# Fitting a nanobody to a flavodoxin-like protein

A methionine sits on a loop of this target, a flavodoxin-like domain-containing protein from Halobacillus. Around it lie a run of glutamates, a hydrophobic patch and two arginines. All structures and outcomes here reflect a computer model's reading of the interface, and none was measured in a lab.

Target sequence: MKTIIIYATKHGSTEKAVQLLKEQLASEVEIVNVKNVRGVDLEEYDHVILGGPIYMGRLHKKILAYVYNHLDTLLQKRVGLFICAGVEDLFVQEEELEEAFPYELYVHAVVKEVFGYEFDFRKLSAFEKMTLRARGIEGSVSKLSPPVIKQFAHTIEG

Starting nanobody: EVQLVESGGGLVQAGGSLGLSCSASGLTISETSMGWYRQAPGKQREFVARIWWDGKTKYADTVKGRFTISRDNAKNTVYLQMNSLKPEDTAVYYCSSYVFFATNYWGQGTLVTVSS

Co-folded model of the target and the binder:
Amino acid sequence: MKTIIIYATKHGSTEKAVQLLKEQLASEVEIVNVKNVRGVDLEEYDHVILGGPIYMGRLHKKILAYVYNHLDTLLQKRVGLFICAGVEDLFVQEEELEEAFPYELYVHAVVKEVFGYEFDFRKLSAFEKMTLRARGIEGSVSKLSPPVIKQFAHTIEG
Amino acid sequence: EVQLVESGGGLVQAGGSLGLSCSASGLTISETSMGWYRQAPGKQREFVARIWWDGKTKYADTVKGRFTISRDNAKNTVYLQMNSLKPEDTAVYYCSSYVFFATNYWGQGTLVTVSS
């Protein structure tokens, strides 16, 4: 069994989530940043996992572009979908997942989850820092959900 | 300090119209994603409408064609125009914002009651 994780990231926000996911998978895993995905042949993989951060209410544009360009192939594969988002309300989480991906892929995916979120405050722009400070946030945040990531891995491989 | 304040709720007859406002302070709505959610008594909170920083909009299927989200960036205010109201639209309506990776801010809500 071979698994590929194709991910997008912003300010390094997704890399730890992807590493945690890899650690929970028993199959042979290849991790590819979507900016480096040219030349990947999806026929080589049994499981395809796709995801990235929600930033300003929208999934990263490069992962969306990849999904749209390969939709027919993805619909023939066992697919898992994730987003990294700081949304506490469970019903808003479900809406964010459904909105993030084309509906046909969302329904097709065997598992779809919100992995939580993190960011390194020092990697943020001056504007982002100022805006977060206005909200009382002056440091890095790490609120990933390892139990959710573990269950996601279990489901995709089950 | 970020604050979202909804207004415009009230009692309206079925088939009528009502406009809601959400005044924002402590953030710039043209640089964020703003939305409306609602919660009827005894039910789960549900999505109603969203407007992104680039002006794109999305609506729940139950309100498409009847509700319109809009904004006035100069007033830092988001609106929800609700037409052809039904008793099923009775709920507390909440304004929300999405800032970067992180959690929504929520307003206190404004009650809309639609009588038959």
């Amino acid at each position: 069994m071979k698994t590929i994780i194709i991910y997008a990231t912003k300010h390094g926000s997704t890399e730890k989530a992807v590493q945690l996911l890899k650690e929970q998978l028993a199959s042979e895993v290849e991790i590819v940043n979507v900016k480096n995905v040219r030349g990947v042949d999806l026929e080589e993989y049994d499981h395809v996992i796709l995801g990235g951060p929600i930033y300003m209410g929208r999934l990263h544009k490069k992962i969306l572009a990849y999904v749209y360009n390969h939709l027919d192939t993805l619909l023939q594969k066992r697919v898992g979908l994730f987003i990294c988002a700081g949304v506490e309300d469970l019903f808003v989480q479900e809406e964010e997942l459904e909105e993030a991906f084309p509906y046909e892929l969302y329904v097709h995916a065997v598992v779809k989850e919100v992995f939580g979120y993190e960011f390194d405050f020092r990697k943020l722009s001056a504007f982002e820092k100022m805006t977060l400070r206005a909200r009382g946030i002056e440091g890095s945040v790490s609120k990933l959900s390892p139990p959710v990531i573990k269950q996601f891995a279990h489901t995709i491989e089950g | 300090e970020v604050q979202l304040v909804e207004s415009g709720g009230g009692l309206v007859q079925a088939g009528g119209s009502l406009g809601l406002s959400c005044s924002a302070s402590g953030l710039t709505i043209s640089e964020t994603s703003m939305g409306w959610y609602r919660q009827a008594p005894g039910k789960q909170r549900e999505f109603v409408a969203r407007i992104w920083w680039d002006g794109k909009t999305k609506y729940a299927d139950t309100v498409k064609g009847r509700f319109t989200i809009s904004r006035d960036n100069a007033k830092n205010t988001v609106y929800l125009q609700m037409n052809s109201l039904k008793p099923e639209d009775t709920a507390v309506y909440y304004c929300s914002s999405y800032v970067f990776f992180a959690t929504n801010y929520w307003g206190q809500g404004t009650l809309v009651t639609v009588s038959s």

Residues are numbered sequentially along each chain, not by an antibody scheme. A script chose the replacements, always in the nanobody, and each variant was built on and compared with the running best.

## 1. Ser33 to His, Val99 to Thr, Tyr105 to Gly

Ser33 in CDR1 grazed the target's Met56 and Gly57. In CDR3, Val99 and Tyr105 rested on the target's Arg135, with Tyr105 also hydrogen bonding to it.

Binding-wise, this variant was predicted to be impaired, and the starting design stayed. No reliable pose emerged, so the contacts could not show why.

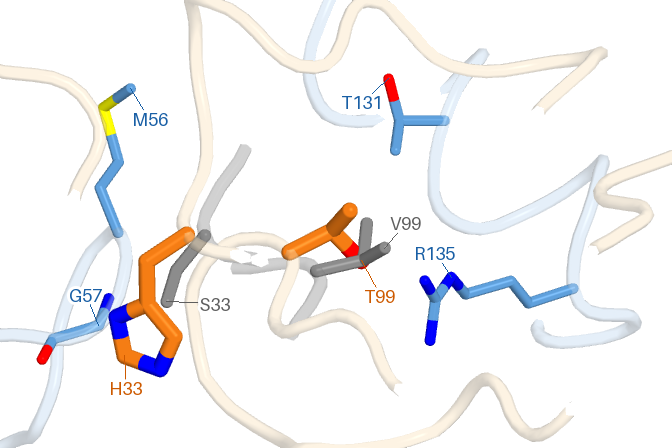
Val99 to Thr and Ser33 to His near the target's Met56, Gly57, Thr131 and Arg135, with old side chains gray, new ones orange and target residues blue. Only one of the repeated predictions is pictured each time, with dashes for its possible hydrogen bonds; the text follows the consensus of the predictions, so the two can differ.

## 2. Trp52 to Tyr, Phe100 to Pro, Ala102 to Leu

Trp52 in CDR2 hydrogen bonded to the target's Gly57 backbone and touched Arg58 and Glu99. In CDR3, Phe100 lay between the target's Met56 loop and Phe127 helix, while Ala102 touched its Tyr117.

The predicted call was better, and all three were carried forward. Tyr52 leaned on the target's Arg58, Pro100 still spanned loop and helix despite losing a backbone hydrogen bond, and Leu102 added the target's Leu132. Proline may have stiffened CDR3 while leucine filled hydrophobic space.

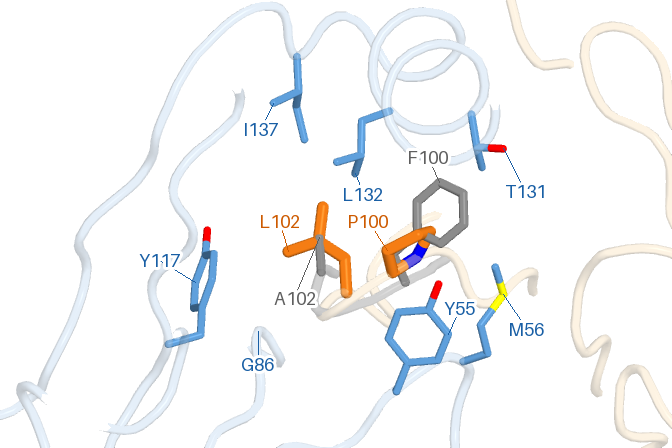
Phe100 to Pro and Ala102 to Leu beside the target's Tyr55, Met56, Tyr117, Thr131 and Leu132.

## 3. Lys56 to Asp, Tyr105 to Phe

Lys56 in CDR2 held its positive charge close to the target's Arg58. Tyr105 lay against the target's Arg135.

Predicted affinity turned out higher, and both replacements were kept. Asp56 formed a salt bridge with that Arg58, while Phe105 found no steady partner. Turning repulsion into attraction was the likeliest reason, although it was not tested alone.

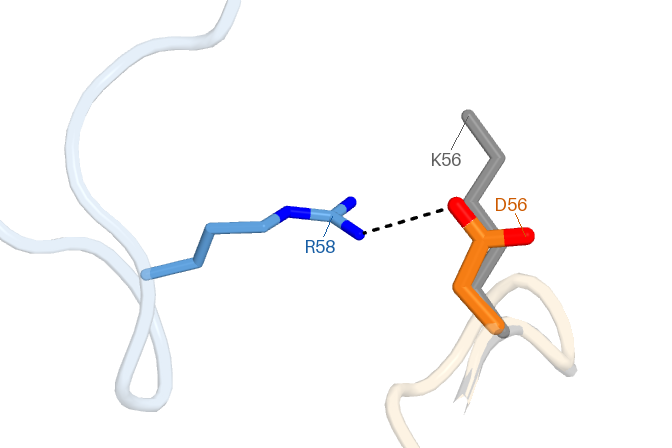
Lys56 to Asp beside the target's Arg58, with the old binder laid onto the new pose.

## 4. Glu31 to Leu, Tyr98 to Lys

Glu31 in CDR1 touched the target's Phe127, and Tyr98 in CDR3 covered its Met56 and Gly57.

This variant was a keeper, predicted to bind better. Leu31 offered the same phenylalanine a nonpolar neighbor. Lys98 preserved the loop contacts and added salt bridges to the target's Glu95 and Glu96. Lysine plausibly suited the spot because its carbon chain could pack while its tip reached the acids.

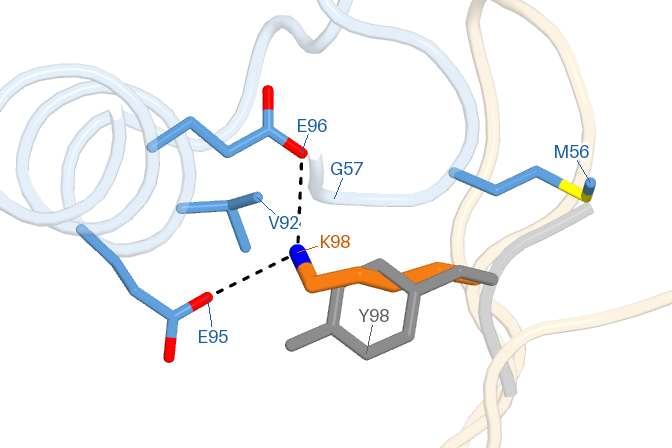
Tyr98 to Lys among the target's Met56, Gly57, Val92, Glu95 and Glu96.

## 5. Val99 to Tyr, Phe101 to Lys

Val99 now touched the target's Thr131. Phe101, also in CDR3, nestled among the target's Phe119, Leu124, Glu128 and Leu132.

The modelled interface was much less stable, and the variant was discarded. Tyr99 additionally reached the target's Phe127, but Lys101 held no lasting contact. Swapping a ring for a charge in a largely hydrophobic patch probably cost the most.

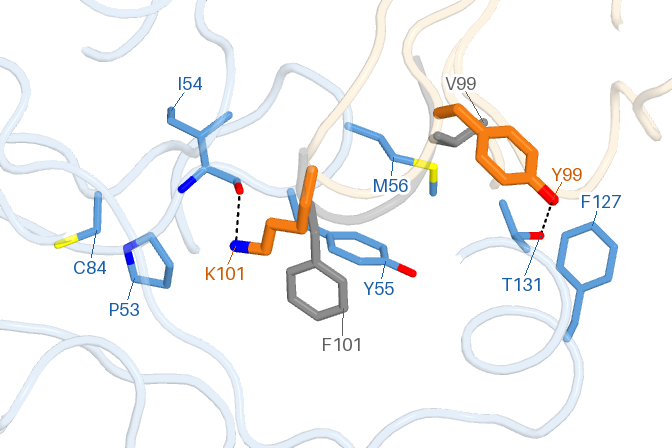
Phe101 to Lys and Val99 to Tyr with the target's Tyr55, Met56, Phe127 and Thr131.

## 6. Leu31 to Tyr, Arg50 to Leu

Leu31 sat against the target's Phe127. Arg50 in CDR2 formed salt bridges with the target's Glu95 and Glu99.

Binding-wise, the variant was predicted to be badly impaired, so the running best stood. Tyr31 kept the phenylalanine contact, whereas Leu50 only brushed the target's Gly57. Leaving the glutamates without their arginine seemed the likelier cause.

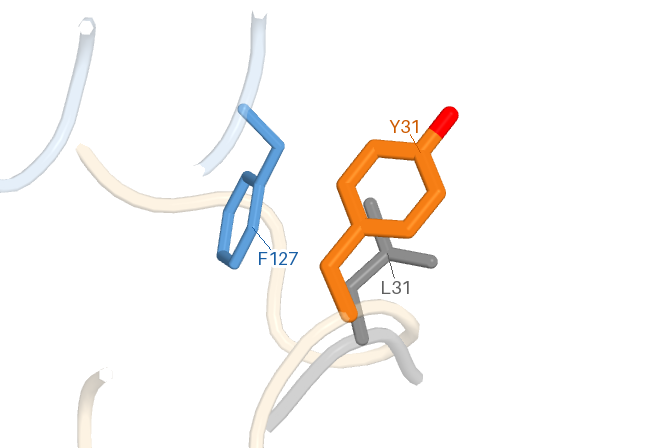
Leu31 to Tyr against the target's Phe127.

## 7. Arg50 to Glu, Phe105 to Ala

Arg50 paired with the target's Glu95 and Glu99, and Phe105 had by now settled on its Arg135.

The computed call was far worse, and neither was kept. Glu50 had no steady contact, Ala105 scarcely reached the target, and the pose shifted, pulling the nanobody's Ser33 off the target's Met56. An acid facing acids probably hurt, as may losing the ring.

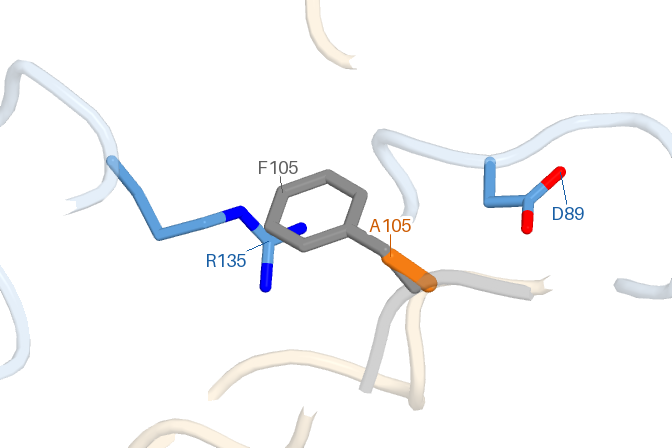
Phe105 to Ala near the target's Asp89 and Arg135, with the old binder laid onto the new pose.

## 8. Leu102 to Arg

Leu102 touched the target's Leu132 and Ile137.

Predicted affinity turned out essentially unchanged, and leucine stayed. Arg102 lay along the target's Thr131 and Arg135 instead, while the nanobody's Asp54 and Asp56 gained salt bridges to the target's Lys61. The new contacts may have offset the lost hydrophobic packing.

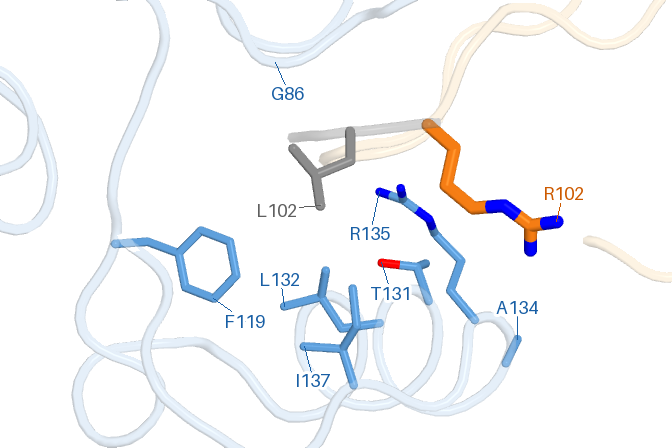
Leu102 to Arg among the target's Thr131, Leu132, Arg135 and Ile137.

## 9. Tyr52 to Glu, Leu102 to Met

Tyr52 covered the target's Gly57 and Arg58, and Leu102 met its Leu132 and Ile137.

This variant was dropped, being predicted to bind far worse. Glu52 found no stable partner, Met102 touched only the target's Gly86, and the pose moved. Since position 102 had tolerated arginine, losing the ring at 52 was the stronger suspect.

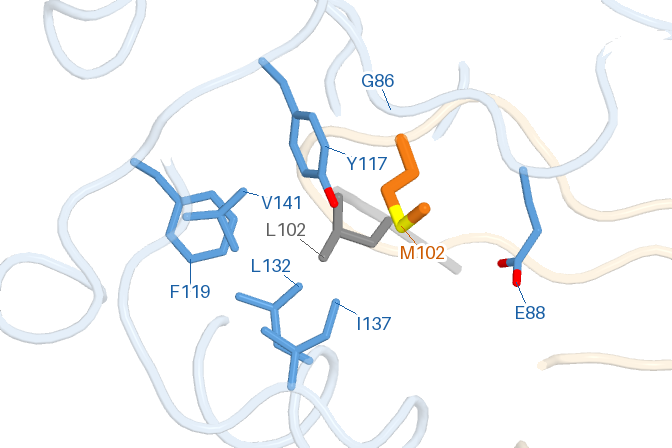
Leu102 to Met near the target's Gly86, Tyr117, Leu132 and Ile137.

## 10. Asp54 to His, Asp56 to Glu

Both CDR2 aspartates formed salt bridges with the target's Arg58.

The predicted interface was much less stable, and both aspartates stayed. The model gave no trustworthy pose to inspect. Histidine removed a negative charge and glutamate lengthened the reach of another, so either could have upset the pairing.

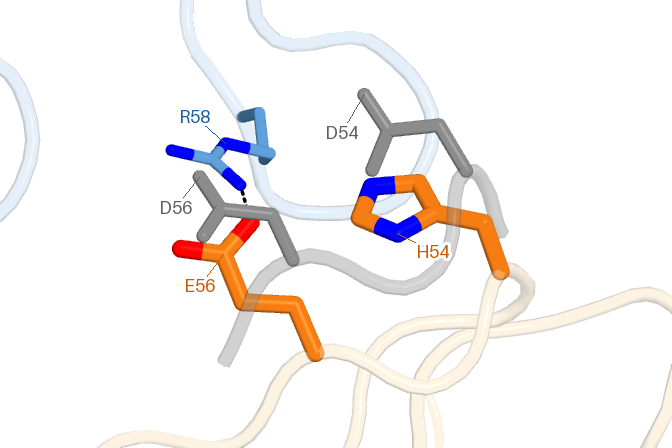
Asp56 to Glu and Asp54 to His beside the target's Arg58.

## 11. Ser33 to Ala, Trp53 to Asp

Ser33 touched the target's Met56 and hydrogen bonded to its backbone. Trp53 in CDR2 spread over the target's Tyr55, Met56 and Arg58.

Binding-wise, the variant was predicted to be about the same, and it was not adopted. Ala33 lost the hydrogen bond, while Asp53 kept touching the methionine and formed a salt bridge with the arginine. That charge pair may have repaid the losses.

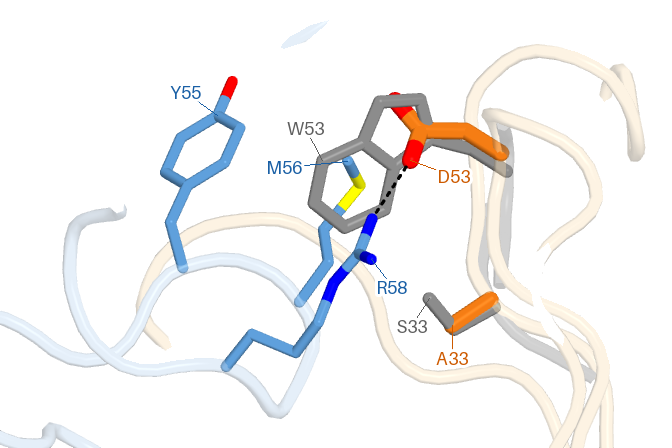
Trp53 to Asp and Ser33 to Ala beside the target's Tyr55, Met56 and Arg58.

## 12. Phe105 to Glu

Phe105 rested on the target's Arg135.

The predicted call was far worse, and phenylalanine stayed. Glu105 did form a salt bridge with that arginine, but the nanobody's Lys98 lost its bridge to the target's Glu95, and its Tyr37 and Pro100 lost contacts too. The ring may have supported the shape of CDR3, a job a charge pair could not do.

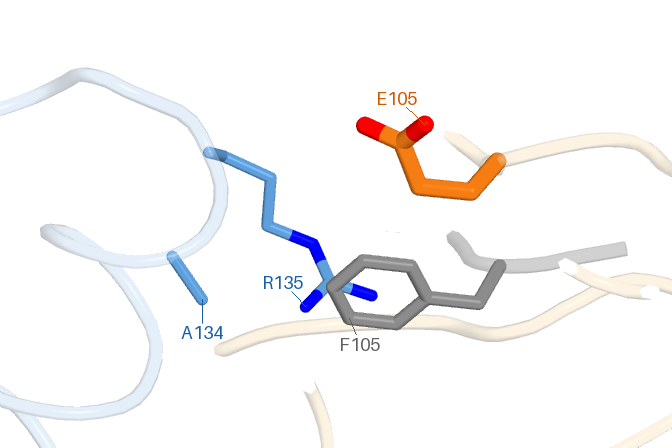
Phe105 to Glu beside the target's Ala134 and Arg135.

## 13. Phe105 to Tyr

This replacement restored the starting residue where Phe105 leaned on the target's Arg135.

Predicted affinity turned out higher, making this the running best. Tyr105 itself had no steady target contact, but the nanobody's Thr103 gained a hydrogen bond to the arginine, so the benefit may have been indirect. The result also suggested that variant 3 owed its gain to Asp56.

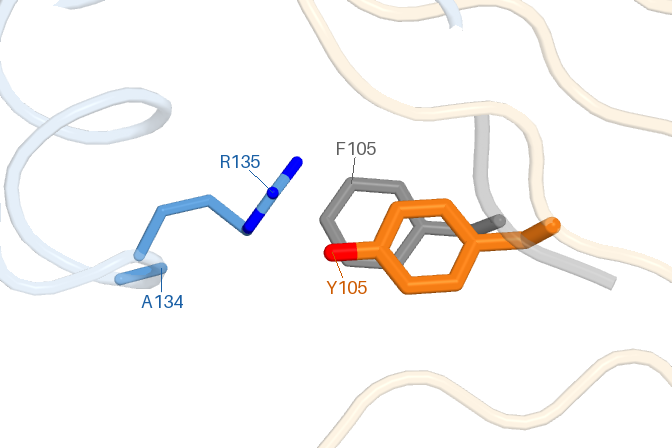
Phe105 to Tyr near the target's Ala134 and Arg135.

## 14. Asp56 to Thr, Lys98 to Tyr

Asp56 paired with the target's Arg58. Lys98 lay over the target's Met56 and Gly57 and paired with its Glu95 and Glu96.

This variant was dropped, with binding predicted to be far weaker. Thr56 managed a hydrogen bond to the arginine and Tyr98 kept the loop contacts, but neither could form salt bridges. Losing complementary charge at both places was the probable cause.

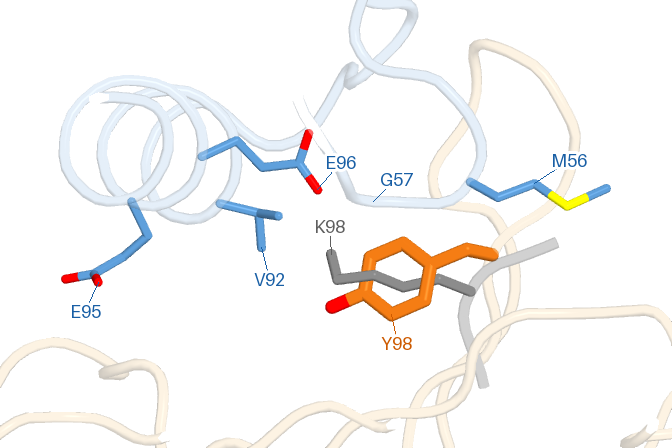
Lys98 to Tyr among the target's Met56, Gly57, Val92, Glu95 and Glu96.

## 15. Leu31 to Ile, Phe101 to Ile

Leu31 touched the target's Phe127, and Phe101 sat among its Phe119, Leu124, Glu128 and Leu132.

The modelled interface was much less stable, and the variant was set aside. Both isoleucines kept the same partners, so the contacts did not explain the drop. Their branching near the backbone may have fitted less well.

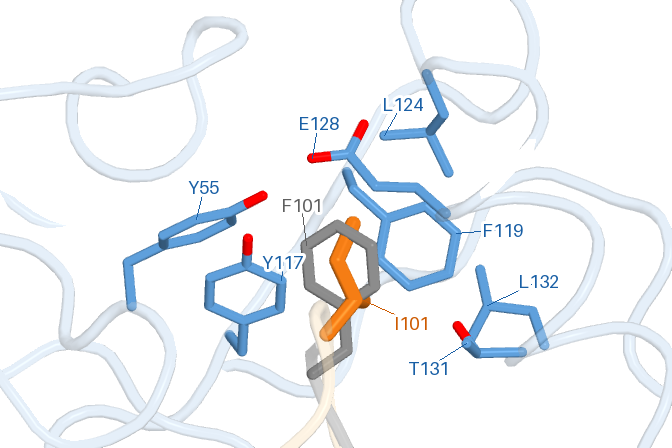
Phe101 to Ile among the target's Phe119, Leu124, Glu128 and Leu132.

## What this target wants

Variant 13 was the overall best, with a confidently modelled interface and far better predicted binding than the start. It carried Leu31, Tyr52, Asp56, Lys98, Pro100 and Leu102.

Final nanobody: EVQLVESGGGLVQAGGSLGLSCSASGLTISLTSMGWYRQAPGKQREFVARIYWDGDTKYADTVKGRFTISRDNAKNTVYLQMNSLKPEDTAVYYCSSKVPFLTNYWGQGTLVTVSS

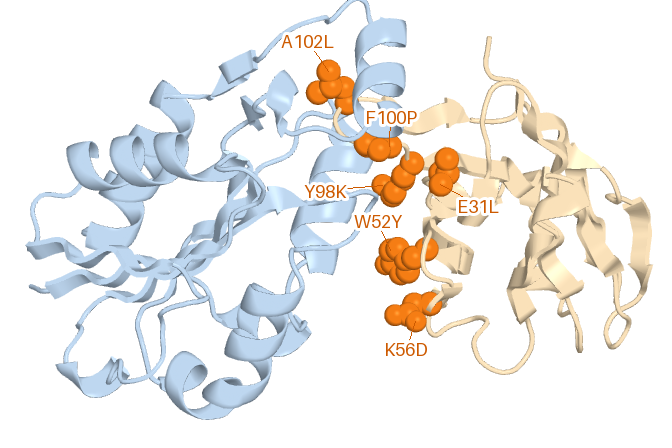
The final complex, with the target pale blue, the nanobody pale orange and side chains that differ from the start as orange spheres.

The predictions favored matching two oppositely charged areas: the nanobody's Arg50 and Lys98 against the target's Glu95, Glu96 and Glu99, and its short acids Asp54 and Asp56 against the target's Arg58.

They also favored close packing, with the nanobody's Tyr52, Lys98 and Pro100 around the target's Met56 loop, Leu31 on the target's Phe127, and Phe101 in the patch around its Phe119, Leu124 and Leu132. Most of these preferences came from combined replacements, so individual credit remained uncertain. Tyrosine was preferred at nanobody position 105 on single-replacement evidence, while positions 33, 53 and 102 allowed some latitude.

The predictions argued against removing the positive charges at nanobody positions 50 and 98, disturbing the aspartate pair, or giving up the rings at 52, 101 and 105. Even a new salt bridge to the target's Arg135 did not make up for the ring at 105.